Substitutions in a nanobody against a Ner winged helix-turn-helix protein

The target was the Ner winged helix-turn-helix DNA-binding domain-containing protein from Rhodoblastus, possibly just one domain of it.

Target sequence: MTASSHVPSGWHRADIIAAVRKRGSTLSEMGRNIGLAPKSMHWALGKRHPRANVAISKFIGVPLHELWPSFYPAPLAEATPENALLSRKKAS

Starting nanobody, numbered sequentially rather than by an antibody scheme: QVQLQESGGGLVQSGGSLRLSCAASRNISSLNSMGWYRQAPGNQRELVASINFVGFTYYVDSVKGRFTISRDIAENTVYLQMNSLNPEDTAVYYCKGSRWEGDIEIFYWGKGTQVTVSS

The predicted pose of the binder on its target:
């Protein structure tokens, strides 16, 4: 079905689980390592949950915006290394 | 700092093929992910394909079966083989690299290479 305001779907939850397993872990084990229940880890497959989302992204090596584009916008529209570096520096 | 340089763009007829290359200034195995984005005039930059540090690949639906992403770690290069091209594939193609530094996600972009598909 085509929607008038298309948002990319990102990775299917089954593919995320498979990638974690191919890397030798499970969502439950990852949750224990960061103090989150398995329920919270599974919710993070379809909900914005930064602690869980970051842990999954790091573990399987897939950027947040590719996994969950509806929660994490694509990188800067202008492709400059300077913009990426500046956005990472803290505003103090 | 990682510098990314794309090459292989150009003009091609519909149905044709092109192979894009993205050379990185540093060991690409230290990046969590590399990939290709494209931007047509008047549109937002969109993901095309990506490959992570263990070799898992991802493709958007519009290019599945036609495009193949691959990498050569020894040459610090990522490739995009584009087959069965059509005019809707016309865009500037950008190479992107990403890595985590602590809890900060870092991105590197190339300058882009033009791909033009004529009917």
């Amino acid at each position: 079905m085509t929607a008038s305001s298309h948002v990319p779907s990102g990775w299917h939850r089954a593919d995320i689980i498979a990638a974690v397993r191919k890397r030798g872990s499970t969502l439950s084990e990852m949750g224990r390592n960061i103090g989150l229940a398995p329920k919270s880890m599974h919710w993070a497959l379809g909900k914005r949950h930064p602690r869980a989302n970051v842990a999954i992204s790091k573990f399987i090596g897939v950027p947040l915006h590719e996994l969950w584009p509806s929660f994490y916008p694509a990188p800067l529209a202008e492709a400059t290394p300077e913009n990426a570096l500046l956005s990472r520096k803290k505003a103090s | 700092q990682v510098q990314l340089q794309e090459s292989g763009g150009g003009l091609v007829q519909s149905g044709g093929s092109l192979r894009l290359s993205c050379a990185a200034s540093r060991n690409i195995s230290s990046l969590n992910s590399m990939g290709w984005y494209r931007q047509a005039p008047g549109n937002q930059r969109e993901l095309v394909a990506s490959i992570n540090f263990v070799g898992f690949t991802y493709y958007v639906d519009s290019v599945k079966g036609r495009f193949t992403i691959s990498r050569d770690i020894a040459e610090n290069t990522v490739y995009l083989q584009m087959n069965s091209l059509n005019p809707e594939d016309t865009a500037v193609y950008y190479c992107k690299g990403s890595r985590w530094e602590g809890d900060i996600e870092i991105f590197y972009w190339g300058k882009g290479t033009q791909v033009t598909v004529s009917s």

All structures and binding effects here were computed, and none has been tested experimentally.

1. Consider N to I at position 32 with E to Q at position 105, which was predicted to worsen the starting design's binding sharply. N32 in CDR1 had only grazed target K58 and G61, while E105 in CDR3 lay against target P63 and hydrogen-bonded to the L64 backbone. The mutant could not be placed reliably. Glutamine can make the same kinds of contact as glutamate, so the old contacts did not explain this. The starting design remained the incumbent.

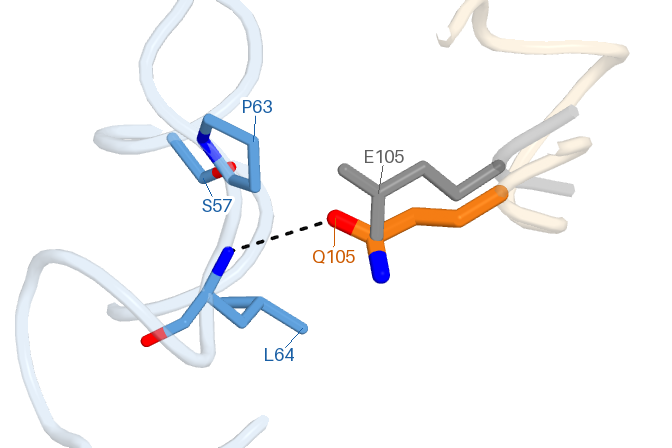
E to Q at position 105 near target S57, P63 and L64, with the old side chain gray, the new one orange and target residues blue. Each close-up shows one of several predicted models, with close polar atoms joined by dashes; the description keeps to bonds found in a majority of the models.

2. For predicted binding, W to Y at position 100 with I to T at position 104 was beneficial. In CDR3, Y100 kept tryptophan's contacts with target V54, S57 and K58, including the S57 hydrogen bond, but gave up L64. I104 had brushed target R88, and T104 had no consistent partner. The pose shifted, bringing binder D103 against target V54 and binder E105 against target L64. The smaller ring may have let the loop settle closer, though neither substitution was tested alone. This became the incumbent.

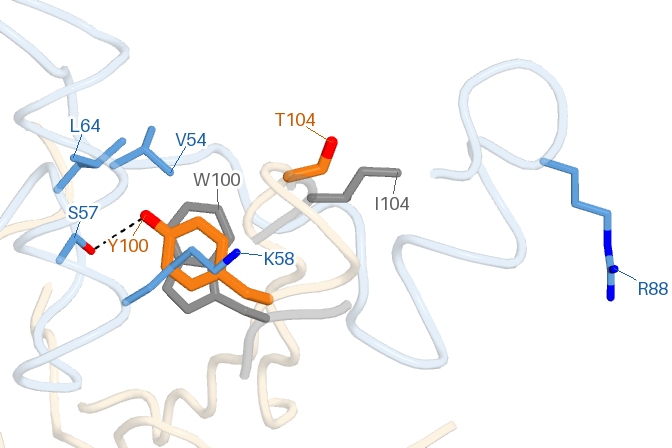
W to Y at position 100 and I to T at position 104, with target V54, S57, K58, L64 and R88.

3. S to R at position 33 with F to Y at position 56: probable severe impairment of predicted binding. S33 had rested on target P63, and F56 in CDR2 on the helical target residues A19 and K22. No dependable complex emerged. Arginine may have been too bulky beside the proline, or tyrosine's hydroxyl unwelcome against the helix. Both were dropped.

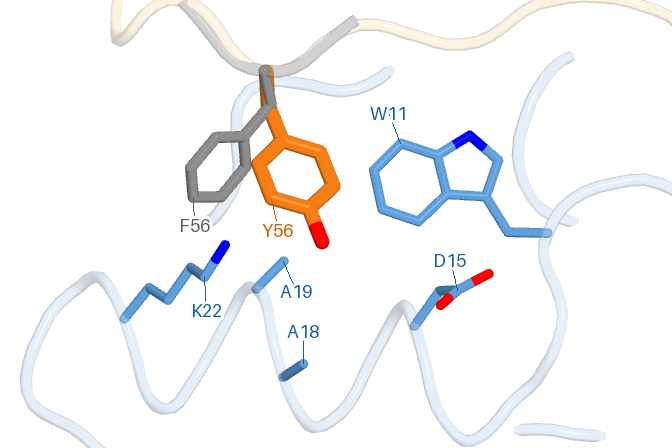
F to Y at position 56, overlaid on the incumbent's pose, near target A19 and K22.

4. Note: S to D at position 33, K to R at position 96 and Y to F at position 108 were together expected to weaken the complex greatly. Binder S33 had touched target P63, K96 had formed a salt bridge with target E66, and Y108 had no regular contact. The mutant's placement was uncertain. Arginine preserved the charge at 96, so a carboxylate beside the nonpolar proline seemed the likelier problem. The incumbent stayed.

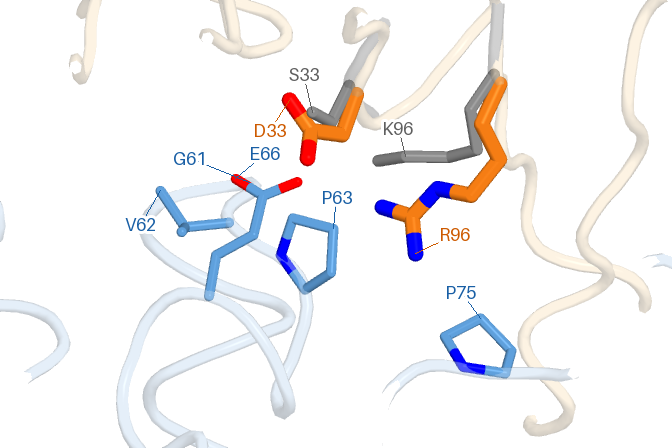
K to R at position 96 and S to D at position 33, overlaid on the incumbent's pose, near target P63 and E66.

5. Consider S to T at position 33, D to E at position 103 and F to V at position 107, which made predicted binding much worse and were discarded. Binder S33 had met target P63, D103 had paired with target K58 while touching V54, and F107 had covered target P75. No convincing pose remained. Even conservative substitutions alter fit: threonine adds a branch and glutamate moves the charge outward. Valine also removed a ring.

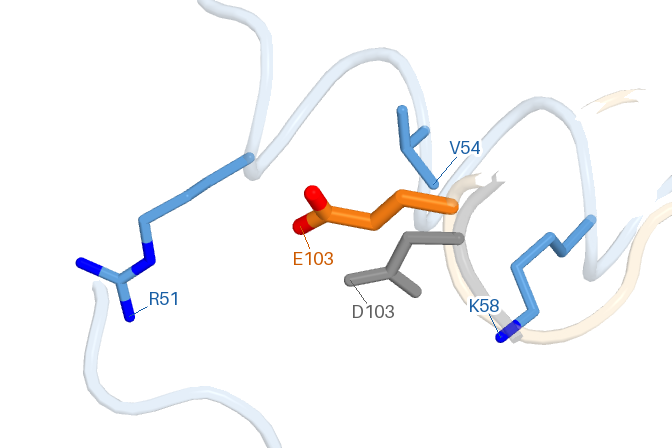
D to E at position 103, overlaid on the incumbent's pose, with target R51, V54 and K58.

6. For modelled binding, S to N at position 50, Y to R at position 58 and F to L at position 107 were very harmful. In CDR2, S50 had hydrogen-bonded to target E66, and Y58 had lain against target W11 while bonding to the G10 backbone. F107 had contacted target P75. The binding mode became unclear, perhaps because two aromatic rings and a short hydrogen-bond donor were replaced at once. None was kept.

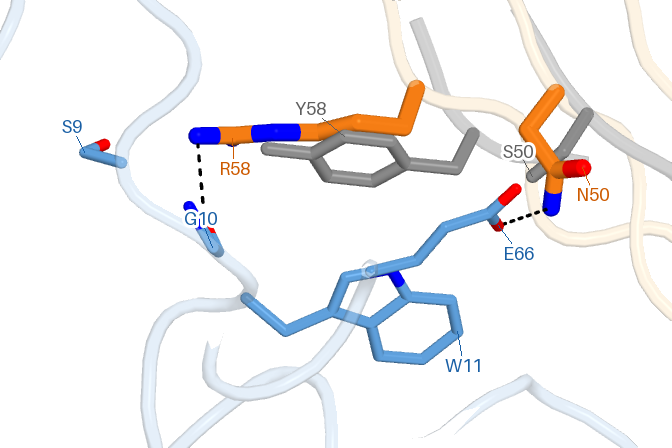
Y to R at position 58 and S to N at position 50, with target G10, W11 and E66.

7. N to H at position 32 with F to W at position 107: probable wash for predicted binding. H32 skimmed target K58 and G61 much as asparagine had. W107 kept target P75 and also reached P63 and H65. Aromatic faces sit well against proline rings, and there was apparently room for a larger one, but the broader contact brought no net gain. The incumbent was retained.

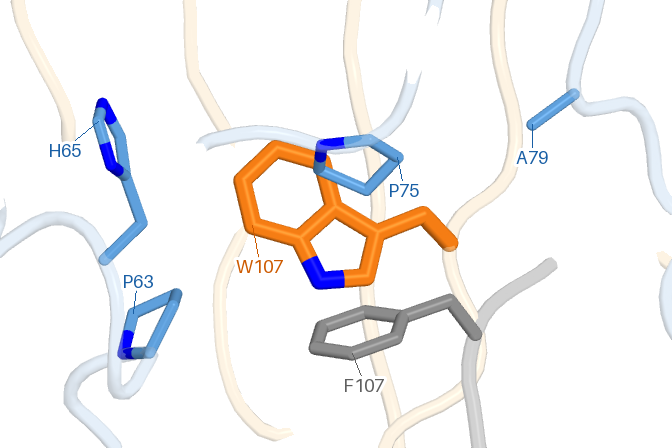
F to W at position 107, with target P63, H65 and P75.

8. Note: S to K at position 50 with Y to L at position 100 was expected to weaken the complex severely. The mutant had no trustworthy pose and was set aside. Lysine could in principle pair with target E66, but may have been too long for the space S50 occupied. Leucine offered neither Y100's flat face against target V54, S57 and K58 nor a side-chain hydrogen bond to S57.

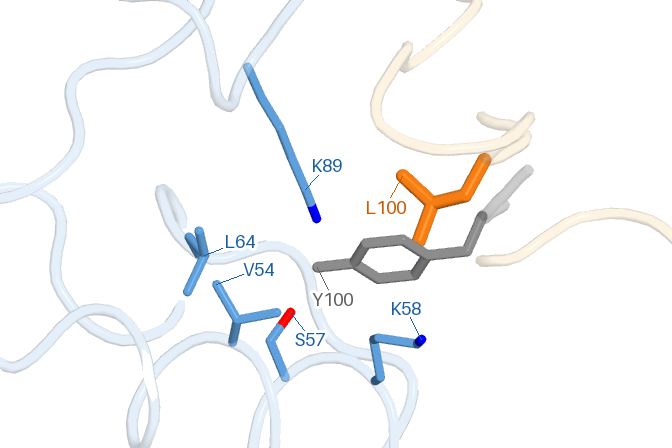
Y to L at position 100, with target V54, S57, K58 and L64.

9. Consider D to Y at position 103 with F to A at position 107, which greatly worsened predicted binding. Tyrosine could not reproduce D103's salt bridge with target K58, and alanine left little of the surface F107 had presented to target P75. Either loss might explain why no clear complex formed in the model. Neither substitution was carried forward.

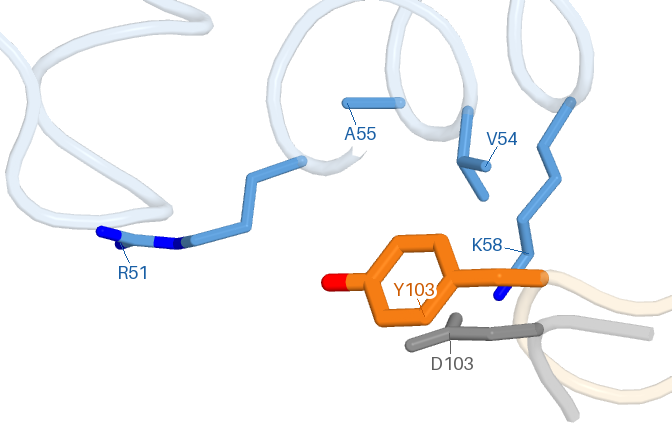
D to Y at position 103, overlaid on the incumbent's pose, near target V54 and K58.

10. For predicted binding, Y to R at position 58 with D to Y at position 103 was strongly detrimental, and the incumbent stood. The binder gave up the ring beside target W11 and G10 and the acid paired with target K58, and its position became unreliable. Both substitutions had appeared in poor mutants that also altered F107, so keeping that phenylalanine was evidently not enough.

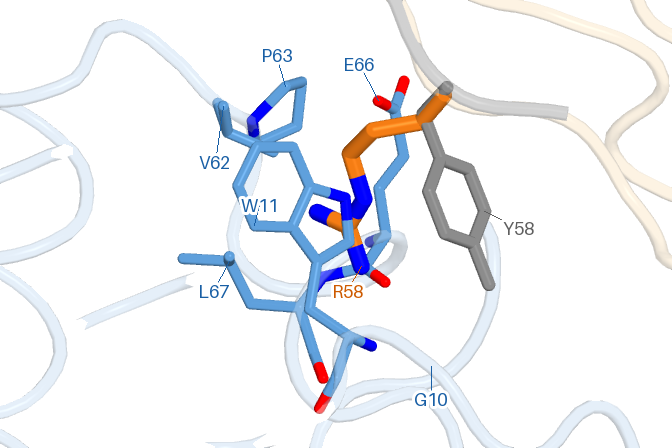
Y to R at position 58, overlaid on the incumbent's pose, near target G10 and W11.

11. S to D at position 50, Y to R at position 100 and E to N at position 105: probable major impairment in the model, with no credible pose. Aspartate put an acid where S50 had bonded to target E66, and arginine put a positive charge where Y100 had touched target K58. Both invited repulsion. Asparagine may also have been too short for E105's contacts with target P63 and L64. All were dropped.

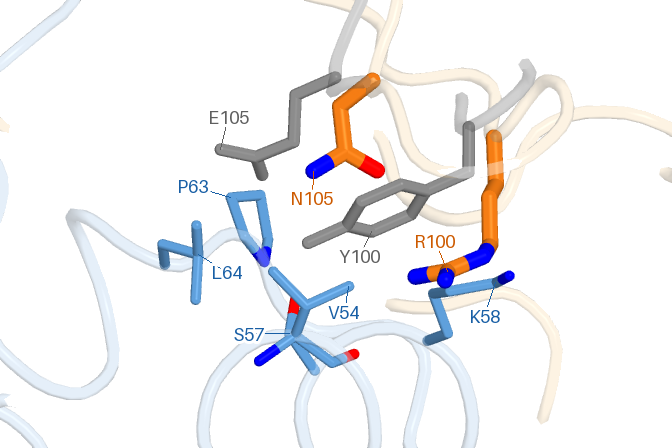
E to N at position 105 and Y to R at position 100, overlaid on the incumbent's pose, with target S57, K58, P63 and L64.

12. Note: F to I at position 53, E to D at position 105 and F to L at position 107 were expected to weaken the complex substantially. Binder F53 had leaned on target R23, E105 had reached the target's L64 backbone, and F107 had met target P75. The mutant docked ambiguously and was not kept. Flat rings suit both arginine and proline, and the aliphatic replacements may have matched them less well.

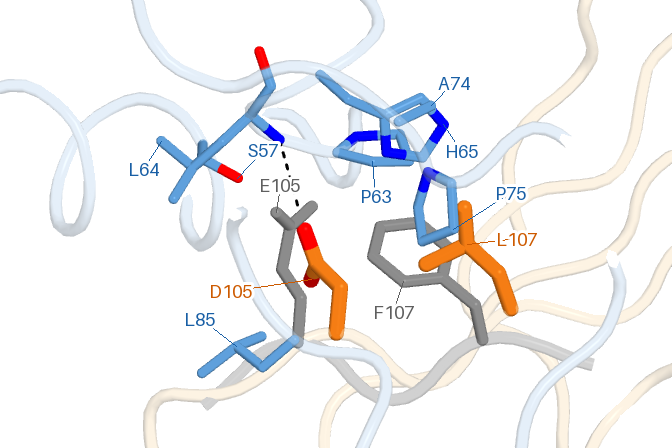
E to D at position 105 and F to L at position 107, with target P63, L64, H65 and P75.

13. Consider S to D at position 33 with Y to G at position 58, which left predicted binding far poorer. Aspartate again introduced charge where serine had touched target P63. Glycine removed the side chain that had met target W11, and may have loosened CDR2. With no well-defined complex, these explanations could not be separated. The incumbent was unchanged.

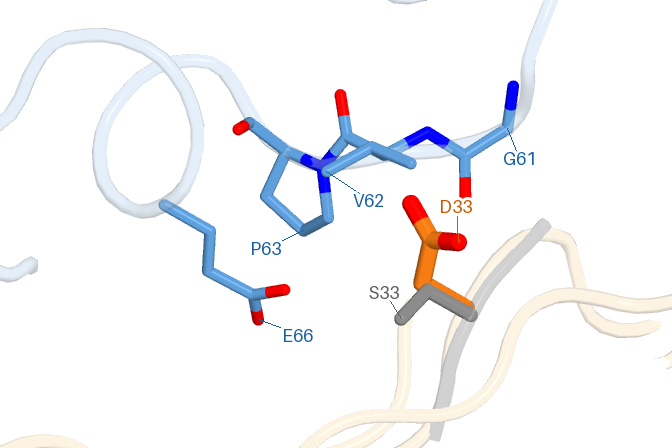
S to D at position 33, overlaid on the incumbent's pose, with target G61, V62, P63 and E66.

14. For computed binding, E to D at position 105 with F to H at position 107 was highly damaging. The pose was unresolved, and the pair was discarded. Aspartate kept the charge but shortened the side chain that had contacted target P63 and L64, hinting that reach mattered there. Histidine offered target P75 a smaller, more polar ring than phenylalanine had, which could also have contributed.

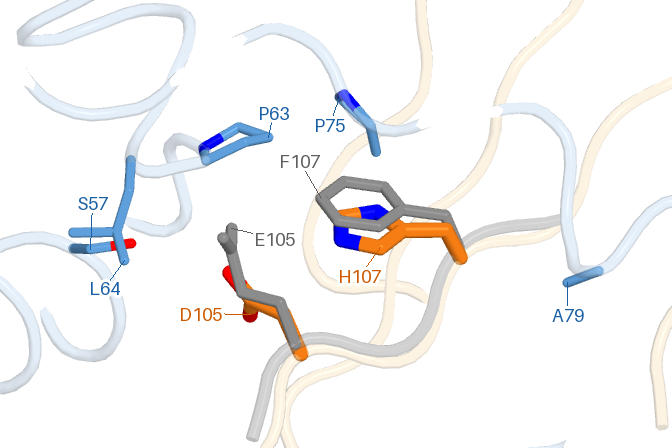
E to D at position 105 and F to H at position 107, overlaid on the incumbent's pose, with target P63, L64 and P75.

15. S to K at position 98, D to N at position 103 and Y to L at position 108: probable large impairment of modelled binding. In CDR3, S98 had been marginally in contact with target P63, D103 had paired with target K58, and Y108 had no stable partner. No reliable arrangement was found. Asparagine kept aspartate's shape without its charge, while lysine may have crowded the proline. The incumbent remained.

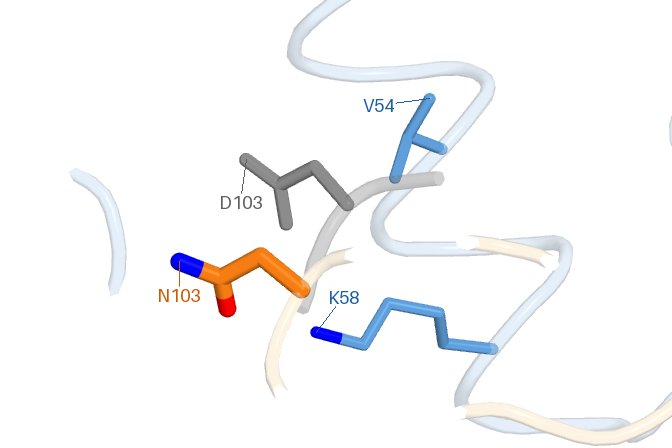
D to N at position 103, overlaid on the incumbent's pose, with target V54 and K58.

16. Note: N to S at position 52 with Y to L at position 59 was expected to strengthen the complex. In CDR2, S52 preserved asparagine's hydrogen bond to the target's I60 backbone and its contact with G61. Neither residue at 59 engaged the target consistently. Elsewhere, binder F56 gained target I60, and framework W109 gained target P75. The shorter serine may have allowed a closer approach, but an indirect effect of L59 was equally possible. This became the incumbent.

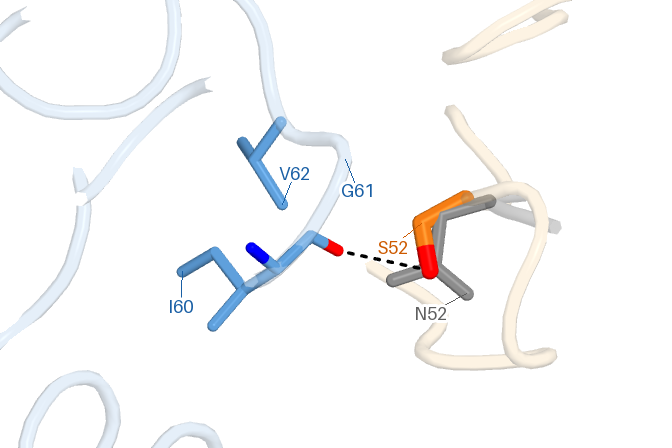
N to S at position 52, with target I60, G61 and V62.

17. Consider S to D at position 33, Y to I at position 58 and D to G at position 103, which markedly worsened predicted binding. The replaced binder residues had contacted target P63, W11, and V54 and K58, respectively. The mutant could not be positioned with confidence, plausibly from the combined cost of a charge beside proline, a lost ring and a lost salt bridge. None was retained.

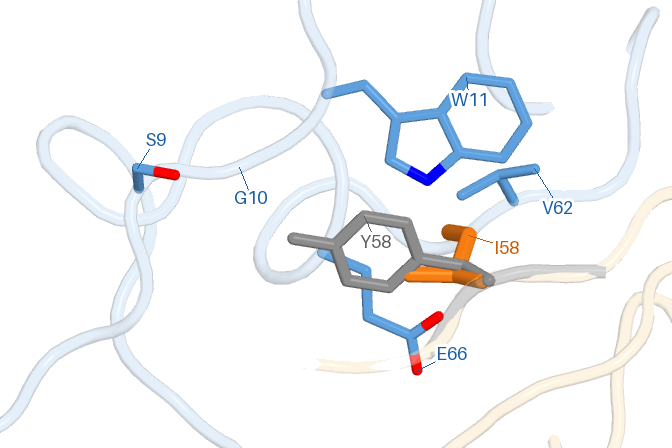
Y to I at position 58, overlaid on the incumbent's pose, near target G10 and W11.

18. For predicted binding, N to I at position 32 with E to Q at position 105 was inconsequential. I32 sat against target G61, which asparagine had only brushed. Q105 kept the contact and backbone hydrogen bond with target L64 but left P63. Binder Y58 also lost target W11, and F107 lost target P63. The same pair had fared far worse in mutant 1, so its effect apparently depended on the surrounding sequence. The incumbent stayed.

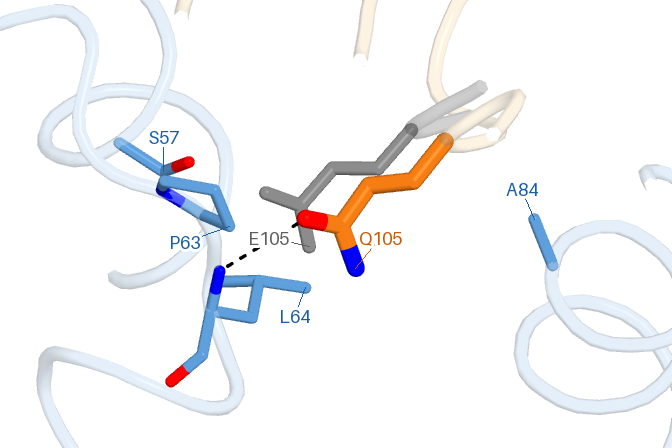
E to Q at position 105, with target S57, P63 and L64.

19. N to I at position 32, S to T at position 98 and E to Q at position 105: probable improvement in predicted binding. I32 again met target G61, and Q105 held target L64. T98 made firm contact with target P63, which serine had hardly reached, as the pose shifted and binder residues 105 and 107 left that proline. Only T98 distinguished this from mutant 18, so it accounted for the gain on this background, probably through its added methyl group. All three were kept.

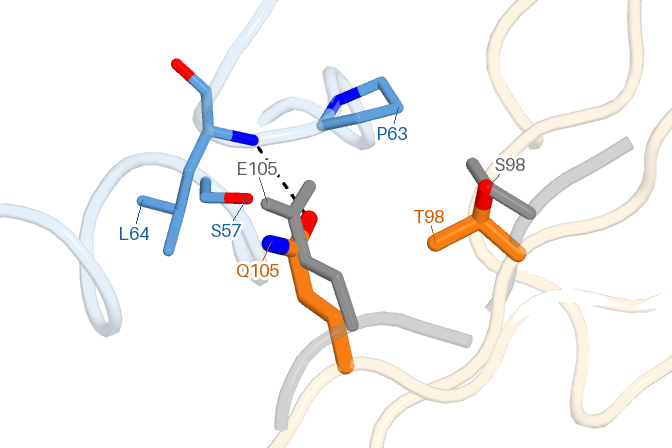
E to Q at position 105 and S to T at position 98, with target S57, P63 and L64.

Mutant 19 was the best design overall, carrying I32, S52, L59, T98, Y100, T104 and Q105. Its predicted binding was far better than the starting design's, although confidence in the modelled interface was only moderate.

Final sequence: QVQLQESGGGLVQSGGSLRLSCAASRNISSLISMGWYRQAPGNQRELVASISFVGFTYLVDSVKGRFTISRDIAENTVYLQMNSLNPEDTAVYYCKGTRYEGDTQIFYWGKGTQVTVSS

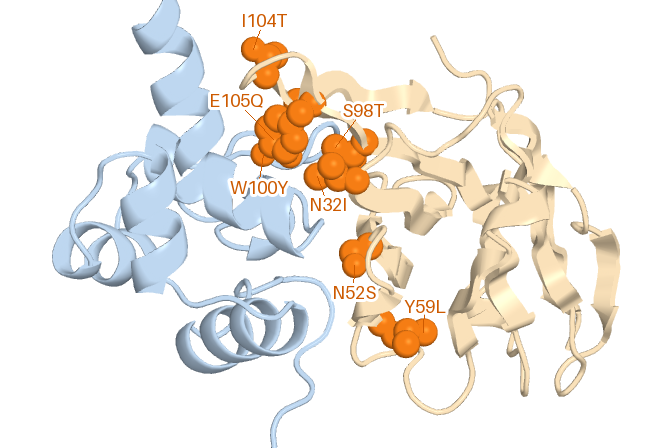
The whole final complex, with the target pale blue, the binder pale orange and side chains that differ from the start as orange spheres.

The predictions favored a binder fitted closely to the target's stretch from V54 to E66. At the helix bearing target V54, S57 and K58, that meant an aromatic able to hydrogen-bond at binder position 100, and a short acid at 103 to pair with K58, which also bonded to the G102 backbone. Around the target's G61 to P63 loop, they favored compact, uncharged side chains: serine at 33 and 52 and threonine at 98, with isoleucine tolerated at 32. Binder position 105 appeared to need the length to reach the target's L64 backbone, while its charge was dispensable in the later designs.

The rest of the modelled interface relied on binder S50 and Y37 hydrogen-bonding to target E66 and H65, with L47 alongside E66. Binder F53, V54 and F56 covered the target helix carrying A19, K22 and R23. A large hydrophobic ring at binder position 107 suited target P75, with W109 beside target L76.

The predictions disfavored mutants with larger or charged residues at binder positions 33 and 50, a nonaromatic residue at 100, any tested replacement of D103, or smaller side chains at 105 and 107. Replacing Y58 also went with poor outcomes, although its target contacts did not persist in the final model. All of these came in combinations, so they are patterns to avoid rather than established effects of single substitutions.